Target, bacteriohemerythrin from Dechloromonas (possibly a single domain of it): MQIVWNSSMETGVRTIDRQHEELIGMINDLAAILETHPDQATLEDILRRLKAYVIFHFSTEESLLANLPDQQEHALAHLAMHREFAGQLAAQGETLRADDAAALQGLLDYLQGWLLNHILKTDRQLGQLLNRQAVESAGIERVVSR

Starting design, an 88-residue minibinder: SEEDEEEIKQVKIRVQAFLKFLKQMGIDPKAVAKFGKELKKKIKKLVKEGKSVDEIIDVVIEDFEAFLDKKGKPFLKKFLKMLKRQLR

In silico complex, binder last:
Amino acid sequence: MQIVWNSSMETGVRTIDRQHEELIGMINDLAAILETHPDQATLEDILRRLKAYVIFHFSTEESLLANLPDQQEHALAHLAMHREFAGQLAAQGETLRADDAAALQGLLDYLQGWLLNHILKTDRQLGQLLNRQAVESAGIERVVSR
Amino acid sequence: SEEDEEEIKQVKIRVQAFLKFLKQMGIDPKAVAKFGKELKKKIKKLVKEGKSVDEIIDVVIEDFEAFLDKKGKPFLKKFLKMLKRQLR
């Protein structure tokens, strides 16, 4: 199944939304490549690039969380979700074989389900918290919308 | 101006995010921390000299590029290009 990016997925934080669109594109590319029965080297390359982008994206969100000091409960839960997902992706990617179709499909299903839930719930809440802080601190429009 | 001050704040946030990314990608945390301190000081100096936000971004990207070359991590430069685009 392919995820179609659309405006209903927007968090309202431009940098996050751009990165979400890119990450969805990478997962869709993985889904398409798996249908071609890639060799092990091709699989490992796309997984390595996906892992690096996930870390890049999470680092962006985590730096934004550091600027919300009154949101410790959200920040702790958000960080824990990031660590668990990154750990799962790393662990499964290290042992995944290109000829193990069931394991490949399982990883793809996990990536798609996790990412959609994270975007629509946790990152949307992050966007709301960042927007509220920008309004309260200076009476200006959204600080992170650049 | 207030708009320039806010843009510099956003640059600093994104710089911190990229420094965290580099540590998680396996670059020595002490080297990243030292580089980060030097870069923050340089940003402060450029702001005092009246440099534009675009000039500051260019310097930040150049310094990150040199750091990545020094650490032998050229594959990470594509993420640096993404950072530069996102700062605009």

The site was a helical face of the target, with hydrophobic Ala52, Tyr53, Ile55 and Phe56 bordered by polar and charged residues. The binder met it with helices 1 and 4. All structures and binding outcomes here came from computation rather than measurement. Each variant was compared with the parent sequence, meaning the best design up to that point.

The first variant was Phe21→His + Ile57→Met. Phe21, in helix 1, lay against target Ile55 and Phe56, while Ile57, in helix 3, had no steady target contact. Predicted binding was sharply reduced, and no reliable complex emerged. A polar ring probably suited that greasy patch poorly, though the second swap may have contributed.

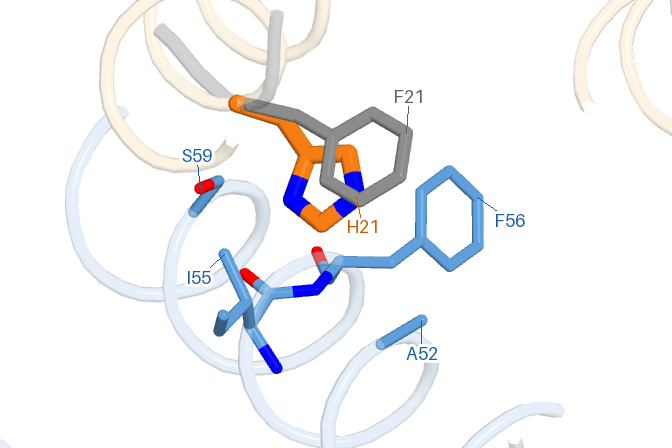
Phe21→His overlaid on the parent pose by target Ile55 and Phe56, with the old side chain gray, the new one orange and target residues blue. Here and below, any dashes link polar atoms that lie close in one sampled model; the discussion ignores those that don't recur across predictions.

Lys20→Phe + Phe79→Lys changed both helices. Lys20 touched target Ser59 and formed a salt bridge with Glu62, and Phe79, in helix 4, rested on Ala52, Tyr53 and Phe56. This variant was expected to be a much weaker binder, with no trustworthy pose. Removing an ion pair or pushing a charge into a hydrophobic patch could each explain that.

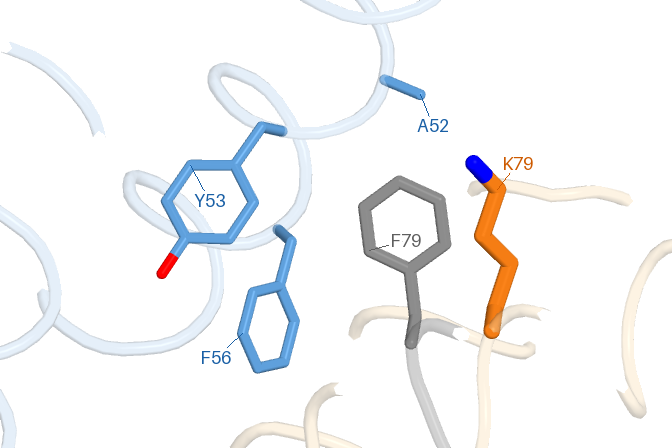
Phe79→Lys beside target Ala52, Tyr53 and Phe56.

Lys20→Tyr + Phe79→Tyr replaced the same salt-bridging lysine and hydrophobic ring. Predicted binding was reduced. The binder shifted, leaving Tyr20 with only target Ser59 and Tyr79 with only Ala52. The lost charge pair and lost aromatic contacts were both plausible causes.

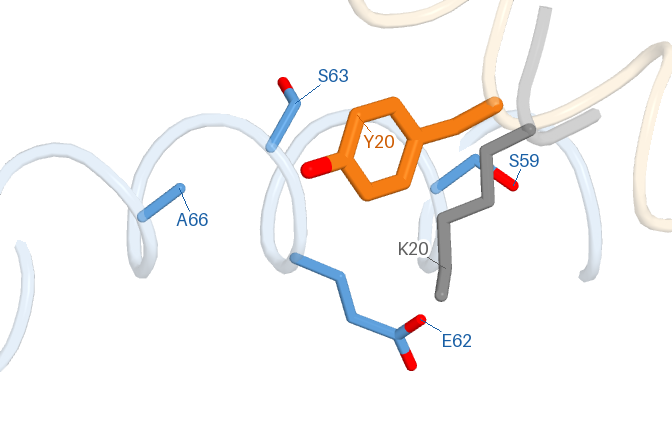
Lys20→Tyr near target Ser59 and Glu62.

Next came Ala17→Leu + Leu87→Gln. Ala17, in helix 1, made a backbone hydrogen bond to target Ser63, and Leu87, at the end of helix 4, had no consistent partner. Predicted binding fell steeply, and the binder could not be placed with confidence. Leucine may have been too bulky for so close an approach, but it was not tested alone.

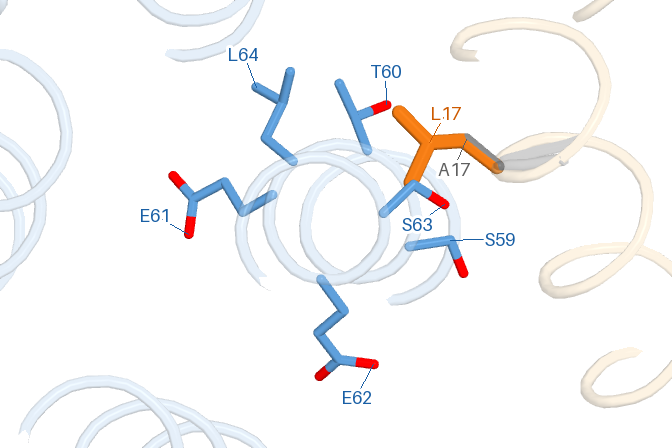
Ala17→Leu overlaid on the parent pose near target Ser59, Thr60 and Ser63.

Phe79→His changed only the ring lying on target Ala52, Tyr53 and Phe56. The result was expected to be a far weaker binder and had no dependable pose. This patch apparently needed a larger, less polar ring than histidine's.

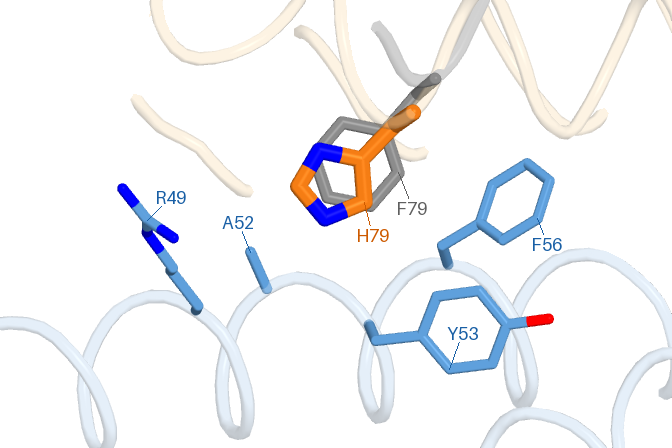
Phe79→His beside target Ala52, Tyr53 and Phe56.

Ile13→Val shortened a helix 1 side chain that touched target Asn67. Predicted binding was reduced. Val13 contacted Ser63 instead, and binder Ala17 lost its hydrogen bond to that serine. Helix 4 picked up contacts, but the altered seating of helix 1 seemingly outweighed them.

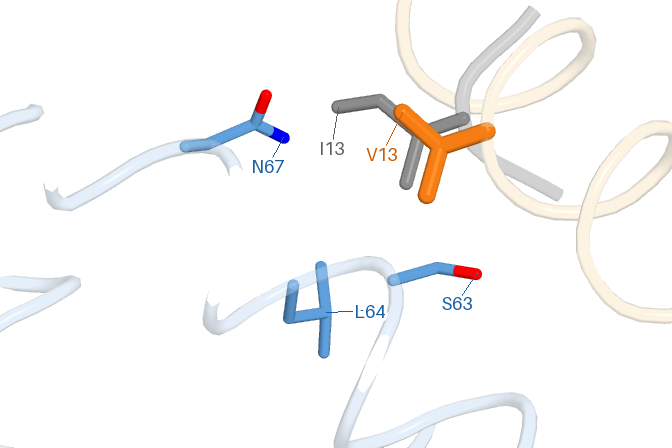
Ile13→Val near target Ser63, Leu64 and Asn67.

Leu87→Asp put a charge where the leucine had made no lasting target contact. The variant was expected to be a weaker binder. Asp87 formed salt bridges with target Arg14 and Arg18, but the pose moved and helix 1 lost its Asn67 contact and its hydrogen bonds to Ser59 and Ser63. The new ion pairs probably came at the expense of the overall fit.

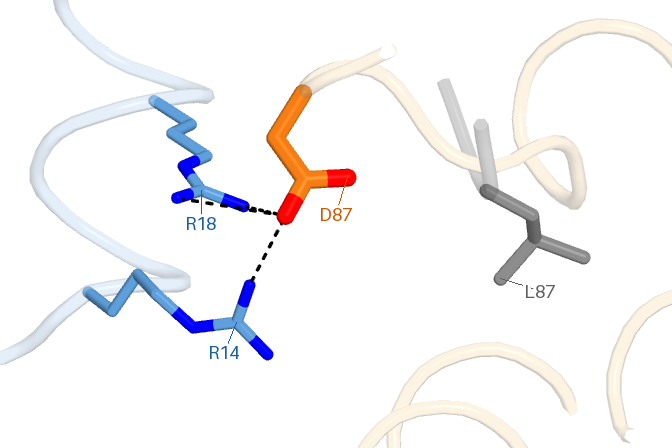
Leu87→Asp with target Arg14 and Arg18, the parent binder overlaid on the new pose.

In Phe75→Asp + Arg88→Lys, both original residues were peripheral: Phe75, in helix 4, grazed target Arg48, and the terminal Arg88 grazed target Arg14. Predicted binding was greatly reduced, with no credible complex. Such light contacts did not explain the drop, although aspartate may have destabilized the helix.

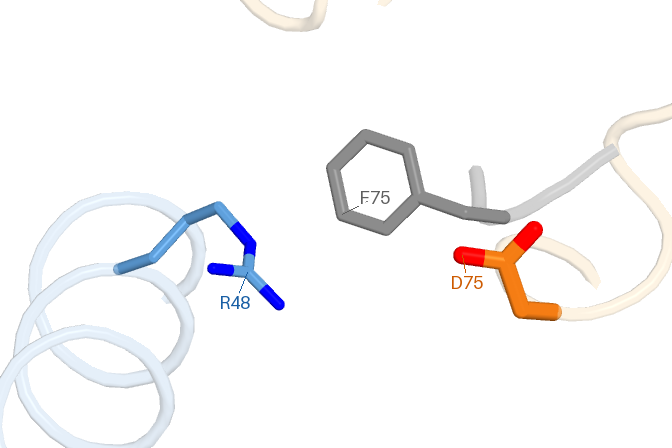
Phe75→Asp near target Arg48.

Ala17→Val + Leu87→Pro altered the alanine bonded to target Ser63 and the leucine that lacked a steady partner. A much weaker binder was predicted, and its placement was uncertain. Branched valine could have crowded the target, or proline could have distorted the end of helix 4.

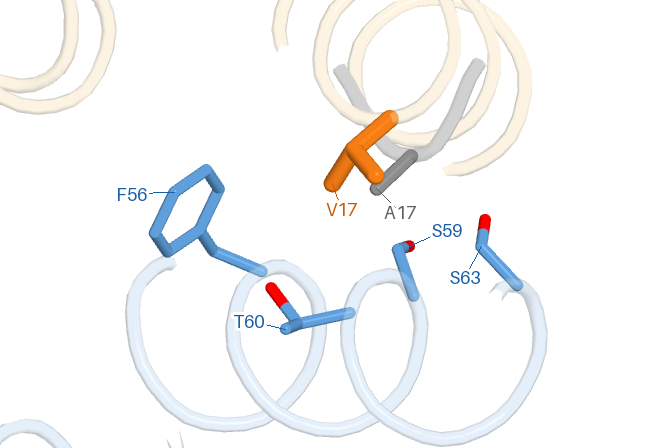
Ala17→Val near target Ser59, Thr60 and Ser63.

Ala17→His changed that Ser63-bonded position alone. Predicted binding dropped sharply, without a reliable pose. This isolated swap suggested that there was little room for a side chain here, consistent with the leucine and valine variants.

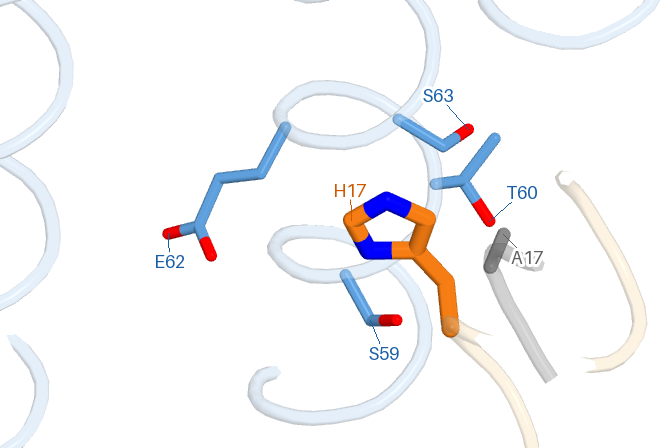
Ala17→His near target Ser59, Thr60, Glu62 and Ser63.

Phe21→Tyr added a hydroxyl to the ring contacting target Ile55 and Phe56. The variant was expected to bind far more weakly, and no convincing complex was found. The hydroxyl probably lacked either space or a hydrogen-bonding partner.

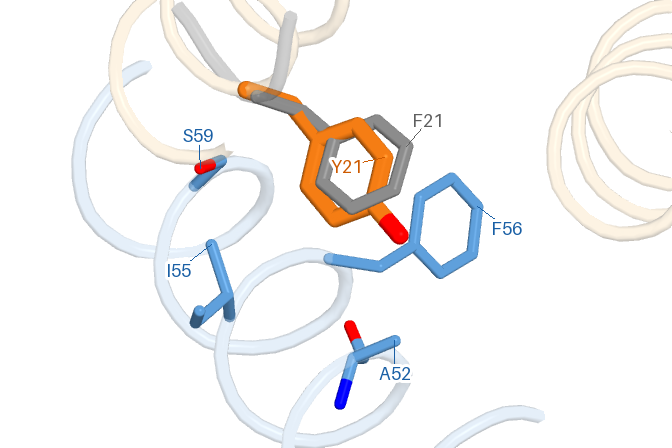
Phe21→Tyr overlaid on the parent pose by target Ile55 and Phe56.

Gln86→Asp replaced a helix 4 residue that touched and hydrogen-bonded to target Gln19. Predicted binding was greatly improved, and this became the parent sequence. Asp86 kept the hydrogen bond and reached Thr15, while binder Phe75 gained contact with Arg49 and Met82 with Phe56. A short acid near target Arg18 plausibly helped helix 4 settle more closely.

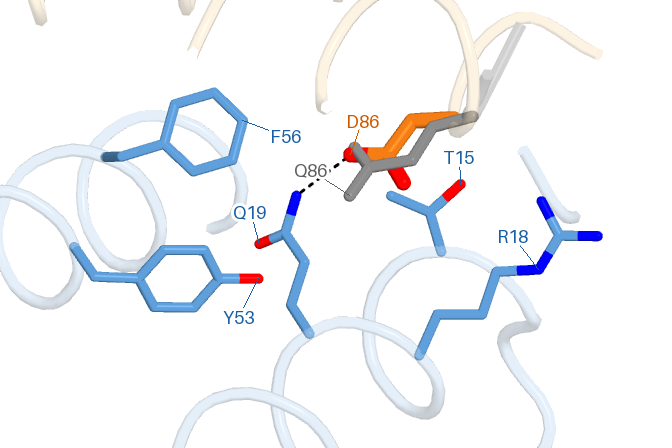
Gln86→Asp among target Thr15, Arg18 and Gln19.

Ile13→Phe + Ala17→His followed. In the new parent, Ile13 lay against target Ser63, Leu64 and Asn67, and Ala17 still bonded to Ser63. Predicted binding was heavily reduced. Phe13 only brushed Asn67, His17 touched Ser63 without the hydrogen bond, and binder Lys20 lost its salt bridge to Glu62. The added bulk likely pushed helix 1 away.

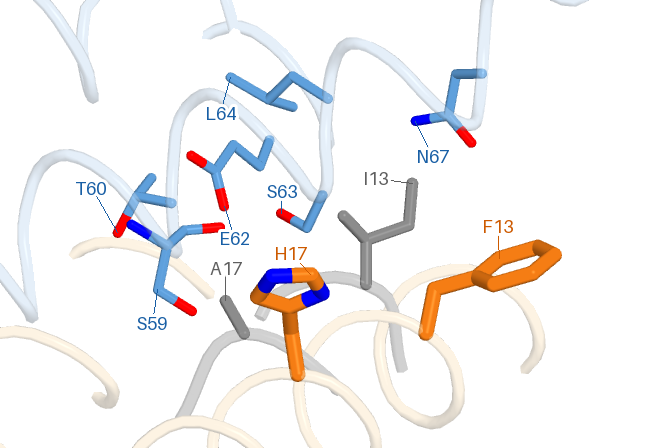
Ile13→Phe + Ala17→His near target Ser63, Leu64 and Asn67.

Ala17→Gly + Met82→Glu changed the alanine at target Ser63 and a helix 4 methionine resting on Tyr53 and Phe56. The variant was expected to be a stronger binder, so both swaps were carried forward. Gly17 made its backbone hydrogen bond to Ser59. Glu82 retained both aromatic contacts and paired with Arg18, despite the like charge of nearby Glu22. A closer helix 1 approach, the new salt bridge or both may have helped.

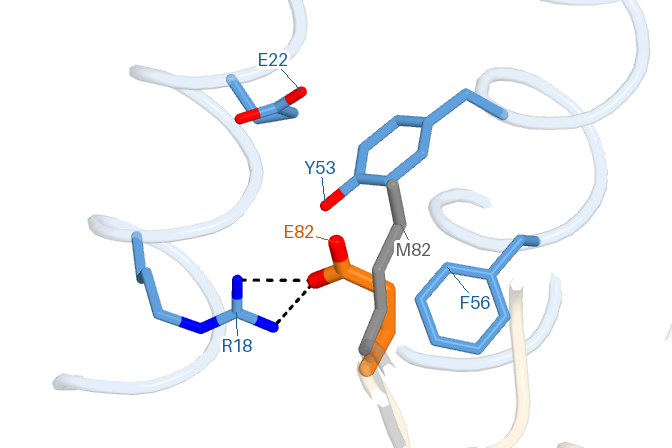
Met82→Glu among target Arg18, Glu22, Tyr53 and Phe56.

Phe21→Leu + Phe75→Pro removed the ring on target Ile55 and Phe56, along with one that now touched Arg48, Arg49 and Ala52. Predicted binding was much reduced. Leu21 kept its partners and added Ser59, but Pro75 scarcely reached Ala52, and binder Gly17 lost its hydrogen bond. Proline within helix 4 was a likely culprit, though leucine could not be cleared.

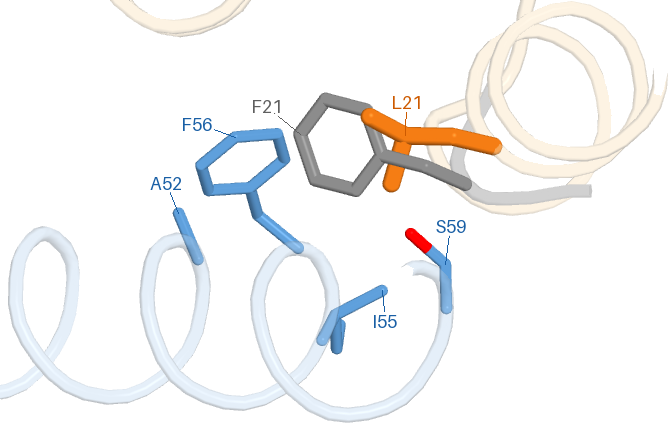
Phe21→Leu beside target Ile55, Phe56 and Ser59.

Arg14→His + Glu82→Lys involved the binder's own Arg14, in helix 1 and hydrogen-bonded to target Thr60, and the glutamate lying between Arg18 and Glu22. Predicted binding was improved, making this the parent sequence. His14 only skimmed target Thr15 and Thr60. Lys82 paired with Glu22 while staying on Tyr53 and Phe56, and Gly17's hydrogen bond moved to Ser63. Turning repulsion from Glu22 into attraction may have helped, but neither swap was isolated.

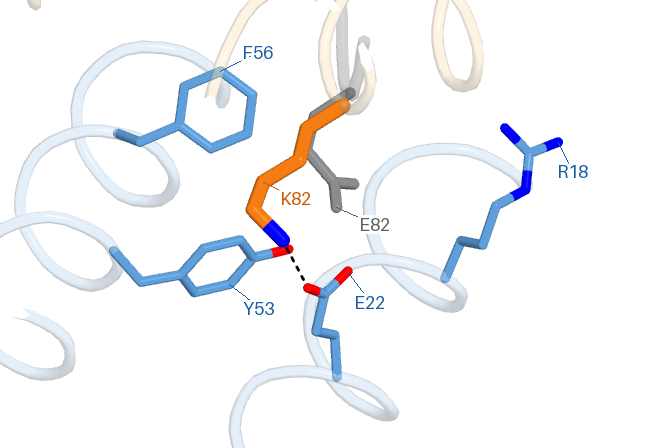
Glu82→Lys among target Arg18, Glu22, Tyr53 and Phe56.

Ile13→Thr changed a residue that contacted target Ser63, Leu64 and Asn67, with a backbone hydrogen bond to Ser63. Predicted binding was essentially unchanged, and the parent was kept. Thr13 hydrogen-bonded to Asn67, while binder Gly17 lost its bond to Ser63, so gain and loss perhaps cancelled. That polar contact may be why threonine was tolerated where similarly sized valine, in an earlier parent, was not.

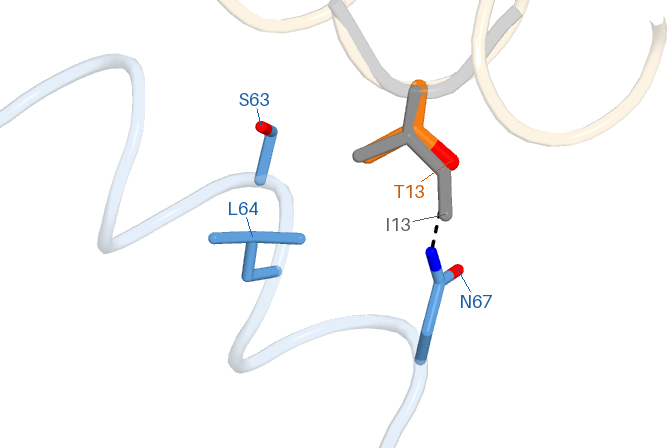
Ile13→Thr near target Ser63, Leu64 and Asn67.

The best design overall carried Arg14→His + Ala17→Gly + Met82→Lys + Gln86→Asp. It had a confidently modelled interface and was expected to be a much stronger binder than the start.

Final sequence: SEEDEEEIKQVKIHVQGFLKFLKQMGIDPKAVAKFGKELKKKIKKLVKEGKSVDEIIDVVIEDFEAFLDKKGKPFLKKFLKKLKRDLR

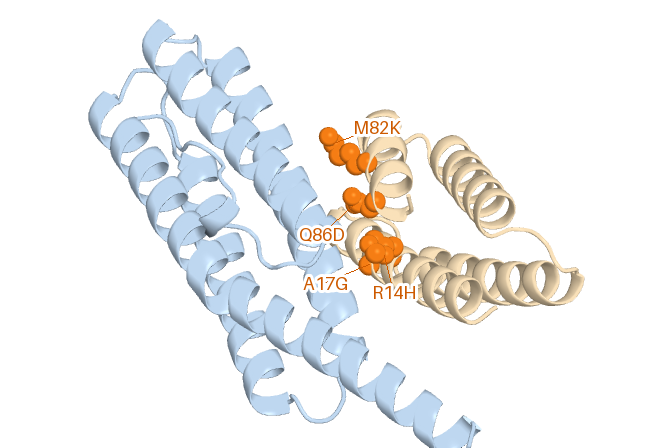
The final complex, with the target pale blue, the binder pale orange and side chains that differ from the start as orange spheres.

The predictions favored a hydrophobic center, with binder Phe21 and Phe79 covering target Ala52, Tyr53, Ile55 and Phe56, supported by Phe18, Met25 and Phe75. Along helix 1, they favored glycine or alanine at 17, close to target Ser59 and Ser63, and isoleucine or threonine at 13, by Asn67. Binder Lys20 supplied a salt bridge to Glu62, and both variants replacing it fared worse, though each also changed Phe79.

On helix 4, the clearest predicted gain came from a short acid at 86, which in the final model bonded to target Gln19 and paired with Arg18. Position 82 appeared to suit a long side chain able to lie across Tyr53 and Phe56 and reach a charged partner, as lysine did with Glu22.

The predictions disfavored polar rings at 21 or 79, bulk at 17, and an acid at 87, whose salt bridges came with a shifted pose. Aspartate at 75 and prolines in helix 4 also looked risky, though they were tested only alongside other swaps.